Designing a minibinder against a Nocardia WhiB family transcriptional regulator

The surface covered by this binder was a patchwork of loops, helix and short strand on a WhiB family transcriptional regulator from Nocardia, with oily side chains set among charges and exposed backbone.

The target sequence: MSGTVLPDPTTFPDRACRGVPLDVFFPSRRKPDADARAKAICAGCPRLAACAAWAIPEVLAGRLSYSITAGVPMPPLTGGGVSPRKALREEAAAALAEVVRTARPIRLEGAA

The starting minibinder, 63 residues long: LRVVERLERRKSDNNYIILYVYETGSIEVEFILNGEVLPQRYPAGNDPEKLLRILYDRVIRRQ

Folding the sequences together gives this model.
């Protein structure tokens, strides 16, 4: 639905990634340490679920590539081609949806 | 939204990158790959010159 446009995460001044060098979220090599730092920052973010929810339509539309977003690696750009890259985008979207489910804070009084 | 900084780095007329930093801190990137414009949007804005270099090396230089 067009009425479900999600807030741009840059509107969240308490984002854990605010002030972190952006290259942390664009690791130049797939080293274990590079991914771990971005994931740790996202894991501690009070806006993690909102960021992941925002990212889902963006990765599916091809507008989000290469970064670690909400702790999930985004696929590379497709060169205007066909379908194997669509599967990568769908895998990333599914991972983001899992982040939304598991990262959502349940601030109800001790779980309810 | 107002652009407060615009950076670009070119390999050729048909393969280059433009990075826009908005006043909100968000970043929009346009990859021009063999003449095709592929917009990307990222929520955080920090060291845009370093990001531009990283993305250029990863995406543009390989064209």
């Amino acid at each position: 639905m067009s009425g479900t446009v999600l807030p741009d995460p840059t509107t969240f001044p308490d984002r854990a990634c605010r002030g972190v060098p952006l290259d942390v979220f664009f690791p130049s090599r797939r080293k274990p340490d590079a991914d771990a730092r971005a994931k740790a920052i996202c894991a501690g973010c009070p806006r993690l679920a909102a960021c992941a929810a925002w990212a889902i339509p963006e990765v599916l539309a091809g507008r989000l590539s290469y970064s670690i977003t909400a702790g999930v690696p985004m696929p590379p750009l497709t060169g205007g081609g066909v379908s194997p890259r669509k599967a990568l985008r769908e895998e990333a979207a599914a991972a983001l949806a899992e982040v939304v489910r598991t990262a959502r804070p349940i601030r109800l009084e001790g779980a309810a | 939204l107002r652009v407060v900084e615009r950076l670009e780095r070119r390999k050729s007329d048909n393969n280059y990158i433009i990075l826009y930093v908005y006043e909100t801190g968000s970043i929009e990137v346009e990859f021009i790959l063999n003449g095709e414009v592929l917009p990307q949007r990222y929520p955080a804005g920090n060291d845009p010159e370093k990001l531009l270099r990283i993305l250029y090396d990863r995406v543009i230089r390989r064209q």

The binder's first helix lay over the target's L22, D23, F26 and Y66. A strand and the following loop ran along target residues 62 to 67, reaching L77 on one side and D8, P9 and W54 on the other. Nothing was measured in a lab: every structure was computed, and every effect was judged from a model's rating of the interface. Each trial altered the best design so far, the incumbent, and mutation positions always refer to the binder.

Trial 1. The first mutations were F to Y at position 31, R to D at 41 and Y to F at 42. The phenylalanine had touched the target's Y66 and L77, the arginine had paired with its D8, and the tyrosine had hydrogen bonded to its S65 backbone. With these changes, the predicted hold on the target loosened sharply. No reliable pose emerged. An acid facing the target's D8 and the missing tyrosine hydroxyl were both plausible causes.

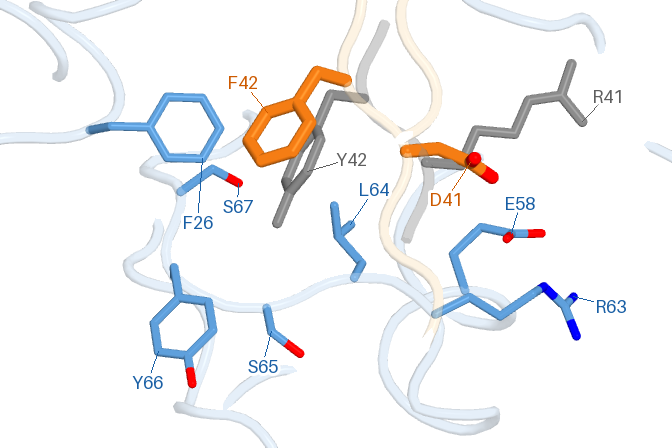
Y to F at 42 and R to D at 41, laid onto the earlier pose near target F26, E58 and R63 to S67, with old side chains gray, new ones orange and target residues blue. The close-ups each come from a single predicted structure, whose polar contacts are dashed; some don't hold up in repeat predictions, and the text doesn't count them.

Trial 2. Next came Q to E at position 40, L to V at 51 and L to I at 55. The glutamine had hydrogen bonded to the target's G62 and S65, and both leucines had rested on its F26. In this model, the binder appeared far worse at binding and had no dependable placement. Glutamate lacks glutamine's hydrogen bond donor, and valine and isoleucine suit helices less well than leucine, so either could have contributed.

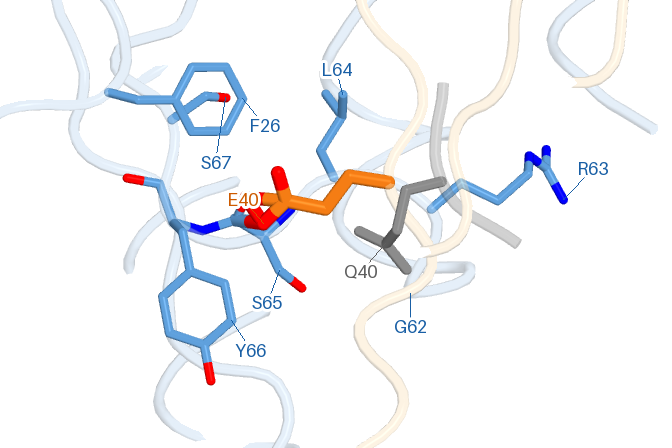
Q to E at 40, with target F26 and G62 to S67.

Trial 3. K to E at position 50 replaced a lysine that formed a salt bridge with the target's D23. The model reported improved binding, and this became the incumbent. The glutamate packed against the target's L22 and hydrogen bonded to its backbone. That bond, perhaps helped by small shifts elsewhere, seemed to outweigh placing two acids close together.

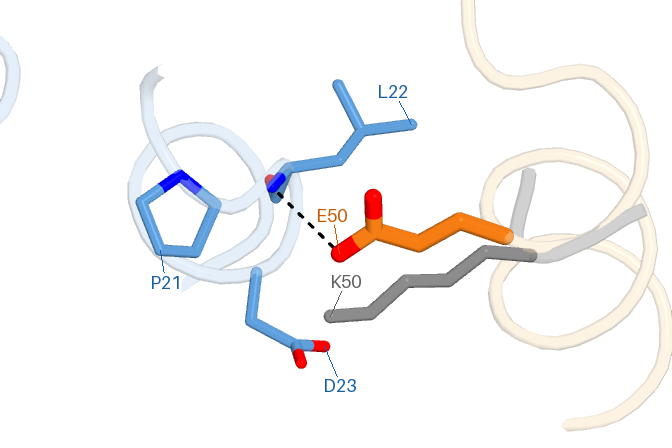
K to E at 50, with target P21, L22 and D23.

Trial 4. This trial combined L to M at position 38, R to L at 53 and Q to E at 63. The leucine had touched the target's V82 and S83, the arginine had paired with its D23, and the glutamine had grazed its G80 and G81. Scored against the target, the variant showed a large loss in predicted affinity. Methionine lay against target L77, while the other two made no lasting contact. The lost salt bridge was one suspect.

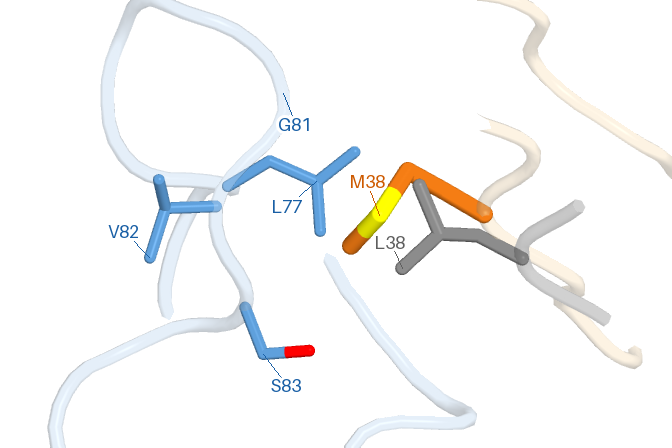
L to M at 38, with target L77, G81, V82 and S83.

Trial 5. R to Y at position 58 exchanged an arginine that touched the target's F26 and Y66 and hydrogen bonded to the backbone of its F26 and P27. The modelled hold loosened. Tyrosine kept the packing but only the bond to P27, and the binder's L51 left target F26. In this setting, the ring apparently did not repay those losses.

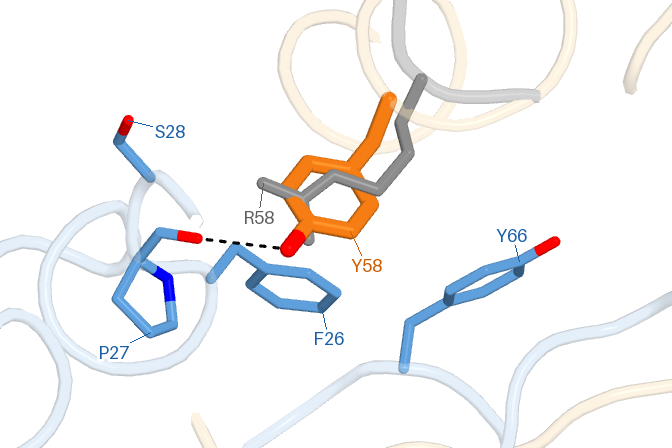
R to Y at 58, with target F26, P27, S28 and Y66.

Trial 6. P to R at position 39 altered a strand residue that only brushed the target's G62 and R63. In the model, this left the binder worse at binding. Arginine made no closer contact. Proline may have helped by stiffening the backbone beside the binder's Q40, or the new charge may have sat poorly near target R63.

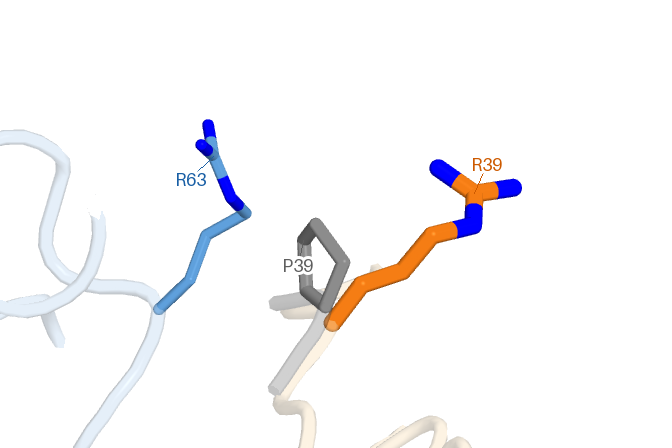
P to R at 39, with target R63.

Trial 7. N to R at position 46 removed an asparagine hydrogen bonded to the target's R15. The computed result was impaired binding. Arginine merely skimmed target L22, and the binder's P43 lost its packing on target P9, C51 and T69. In this version of the loop, the longer side chain seemed to find no substitute partner.

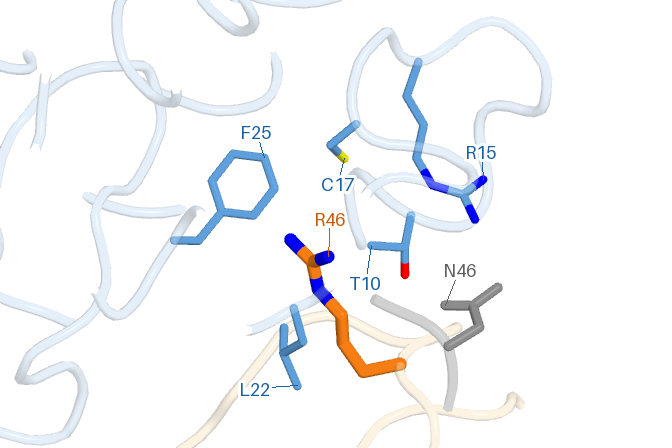
N to R at 46, with target T10, R15, C17, L22 and F25.

Trial 8. Here the mutations were Q to K at position 40, E to Y at 50 and I to G at 54. The first two residues had hydrogen bonded to the target's backbone, and the isoleucine had covered its L22, D23 and F26. The variant suffered a large predicted loss in affinity, with no trustworthy pose. Lysine cannot reproduce an amide's bonding pattern, and glycine removes packing while destabilizing a helix, but the effects could not be separated.

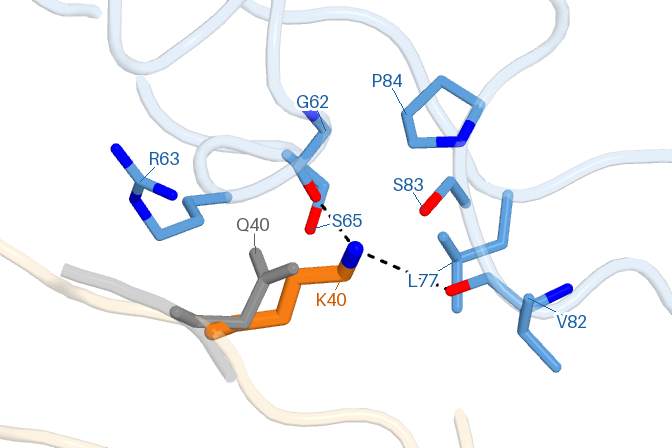
Q to K at 40, with target G62, R63, S65, L77 and V82 to P84.

Trial 9. L to Y at position 38 and A to I at 44 accompanied N to R at 46. The old residues had met, respectively, the target's V82 and S83, its F25, and its R15. The predicted hold tightened, and all three were carried forward. Tyrosine packed on target L77, isoleucine reached L22 and F26, and arginine bonded to the backbone of C17 and V20. Since that arginine had hurt alone, its neighbors probably either repositioned it or outweighed its cost.

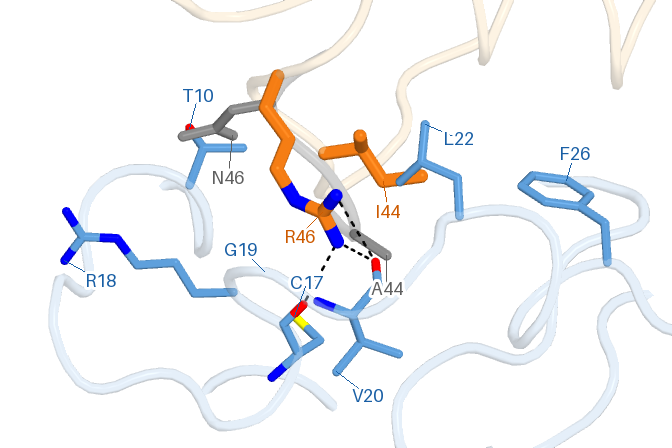
N to R at 46 and A to I at 44, with target T10, C17 to V20, L22 and F26.

Trial 10. F to K at position 31 came with R to Y at 41 and E to R at 50. The phenylalanine had touched target L77, the arginine had paired with target D8 and E58, and the glutamate had rested on target L22. In this model, the binder appeared worse at binding. Yet lysine bonded to the target's G81 and V82 backbone, tyrosine bonded to its D8, and the new arginine paired with its D23. These gains perhaps failed to cover two lost salt bridges and thinner packing around target L77.

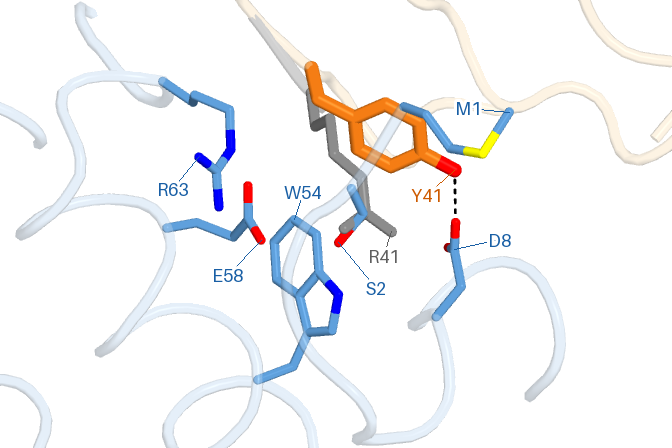
R to Y at 41, with target M1, S2, D8, W54, E58 and R63.

Trial 11. P to R at position 39 returned on the newer incumbent, where the proline still lay just within reach of target G62 and R63. The model indicated impaired binding. Arginine again found no firm partner, and the binder's L33 left target L77, consistent with proline having an indirect, shaping role.

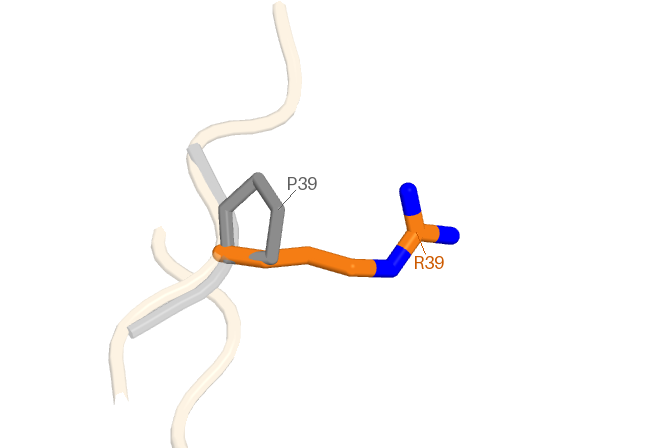
P to R at 39, with no target residue near enough to draw.

Trial 12. R to Y at position 58 also returned. The arginine still bonded to the target's F26 and P27 backbone, and now sat near the like charge of its R29. The variant lost predicted affinity. Tyrosine packed on target F26, R29 and Y66, but one of the original backbone bonds disappeared, and the binder's R46 lost contact with target C17 and L22. Relieving the repulsion was apparently not enough here.

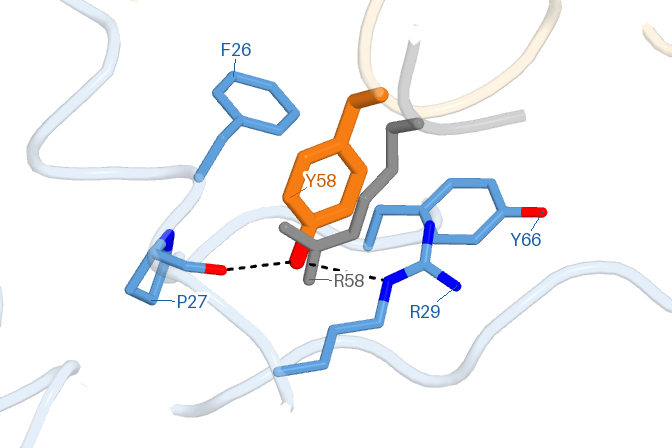
R to Y at 58, with target F26, P27, R29 and Y66.

Trial 13. The next set was R to M at position 41, P to L at 43 and L to F at 51. The arginine had paired with the target's D8 and E58, the proline had nestled against its P9 and W54, and the leucine had touched its F26. The computed hold loosened greatly, and no credible pose remained. Lost charge pairing, a less rigid loop or crowding could each have been responsible.

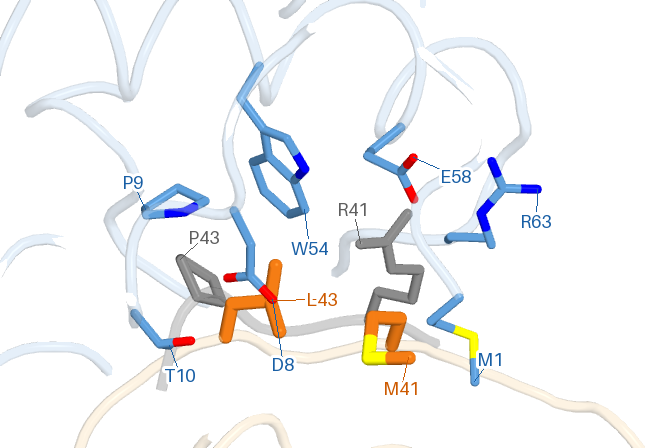
R to M at 41 and P to L at 43, with target M1, D8, P9, T10, W54, E58 and R63.

Trial 14. P to D at position 39 joined P to L at 43 and D to M at 47. The first proline had grazed target G62 and R63, the second had packed on target P9 and W54, and the aspartate had touched target L22. In the model, the binder appeared far worse at binding and could not be placed with confidence. Sharing leucine 43 with the previous trial cast suspicion on that mutation, without proving it responsible.

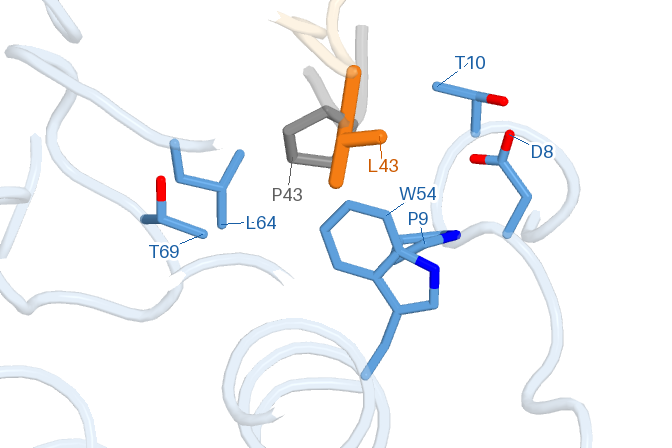
P to L at 43, with target D8, P9, T10, W54, L64 and T69.

Trial 15. T to G at position 24 and F to L at 31 accompanied R to Y at 58. The threonine had no regular target contact, the phenylalanine touched target L77, and the arginine bonded to the target's F26 and P27 backbone. The model reported improved binding, making this the incumbent. Glycine stayed clear of the target, leucine grazed its Y66 and L77, and tyrosine packed on F26 and Y66 while bonding to P27. Tyrosine alone had twice done worse, so its companions presumably mattered, though the contacts did not show how.

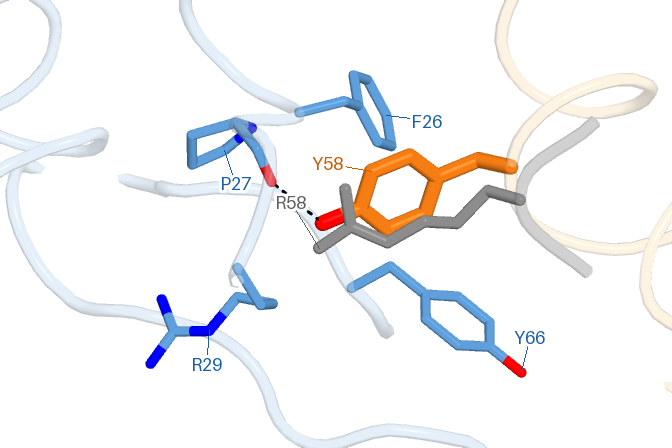
R to Y at 58, with target F26, P27, R29 and Y66.

Trial 16. L to F at position 31 was combined with R to I at 53 and I to F at 54. The leucine had brushed target Y66 and L77, the arginine had paired with target D23, and the isoleucine had covered target L22, D23 and F26. The variant showed a large predicted loss in affinity. Phenylalanine 31 packed on target L77 and phenylalanine 54 kept its predecessor's partners, but isoleucine 53 made no sustained contact. As in trial 4, the missing salt bridge was a likely contributor.

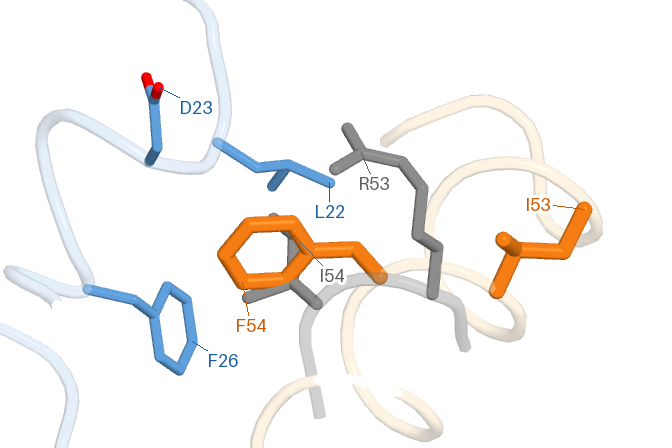
I to F at 54 and R to I at 53, with target L22, D23 and F26.

Trial 17. L to A at position 52 shortened a helix residue with no persistent target contact. The predicted hold loosened. Alanine made no such contact either, so the interface offered no explanation. The leucine may have supported the binder's own fold.

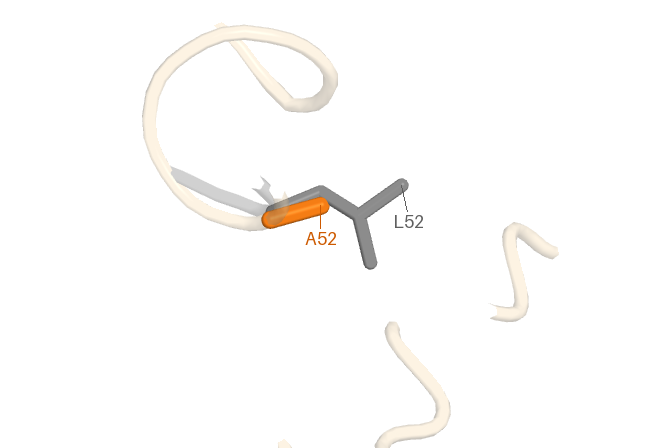
L to A at 52, with no target residue near enough to draw.

Trial 18. E to D at position 28 trimmed a strand residue that did not consistently touch the target. In this model, the binder appeared no better or worse at binding, and the incumbent stayed. Aspartate kept the charge and also stood clear, which probably made it tolerable, although the binder's R41 lost its salt bridge to target E58.

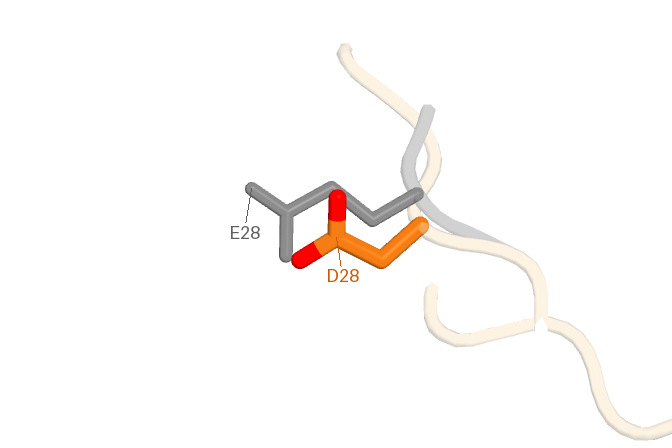
E to D at 28, with no target residue near enough to draw.

The best design was the one from trial 15, with a confidently modelled interface and predicted binding far better than at the start. It carried G24, L31, Y38, I44, R46, E50 and Y58.

Its sequence: LRVVERLERRKSDNNYIILYVYEGGSIEVELILNGEVYPQRYPIGRDPEELLRILYDYVIRRQ

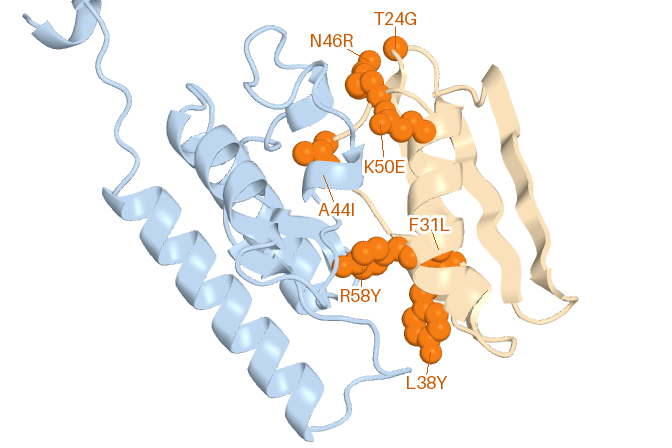
The final complex, with the target pale blue, the binder pale orange and side chains that differ from the start as orange spheres.

What did the predictions favor against this target? At the center, they favored the binder's Q40, R41, Y42 and P43: an amide and a hydroxyl to bond with the backbone around target S65, a positive charge near its D8 and E58, and a compact ring against its P9 and W54. Every variant that altered this stretch did worse, although each carried several mutations.

The best design covered the target's L22, F25, F26 and Y66 with the binder's I44, L51, I54, L55, Y58 and V59, and its L77 with the binder's L33 and Y38. Near target L22 and D23, the predictions favored a backbone-bonding glutamate at position 50, together with an arginine at 53 to pair with the acid.

They argued against arginine in place of proline at 39, against shrinking leucine 52 to alanine, and, less certainly, against uncharged residues at 53. Arginine at 46 and tyrosine at 58 were favored only in company with other mutations, and each lowered predicted binding when introduced alone.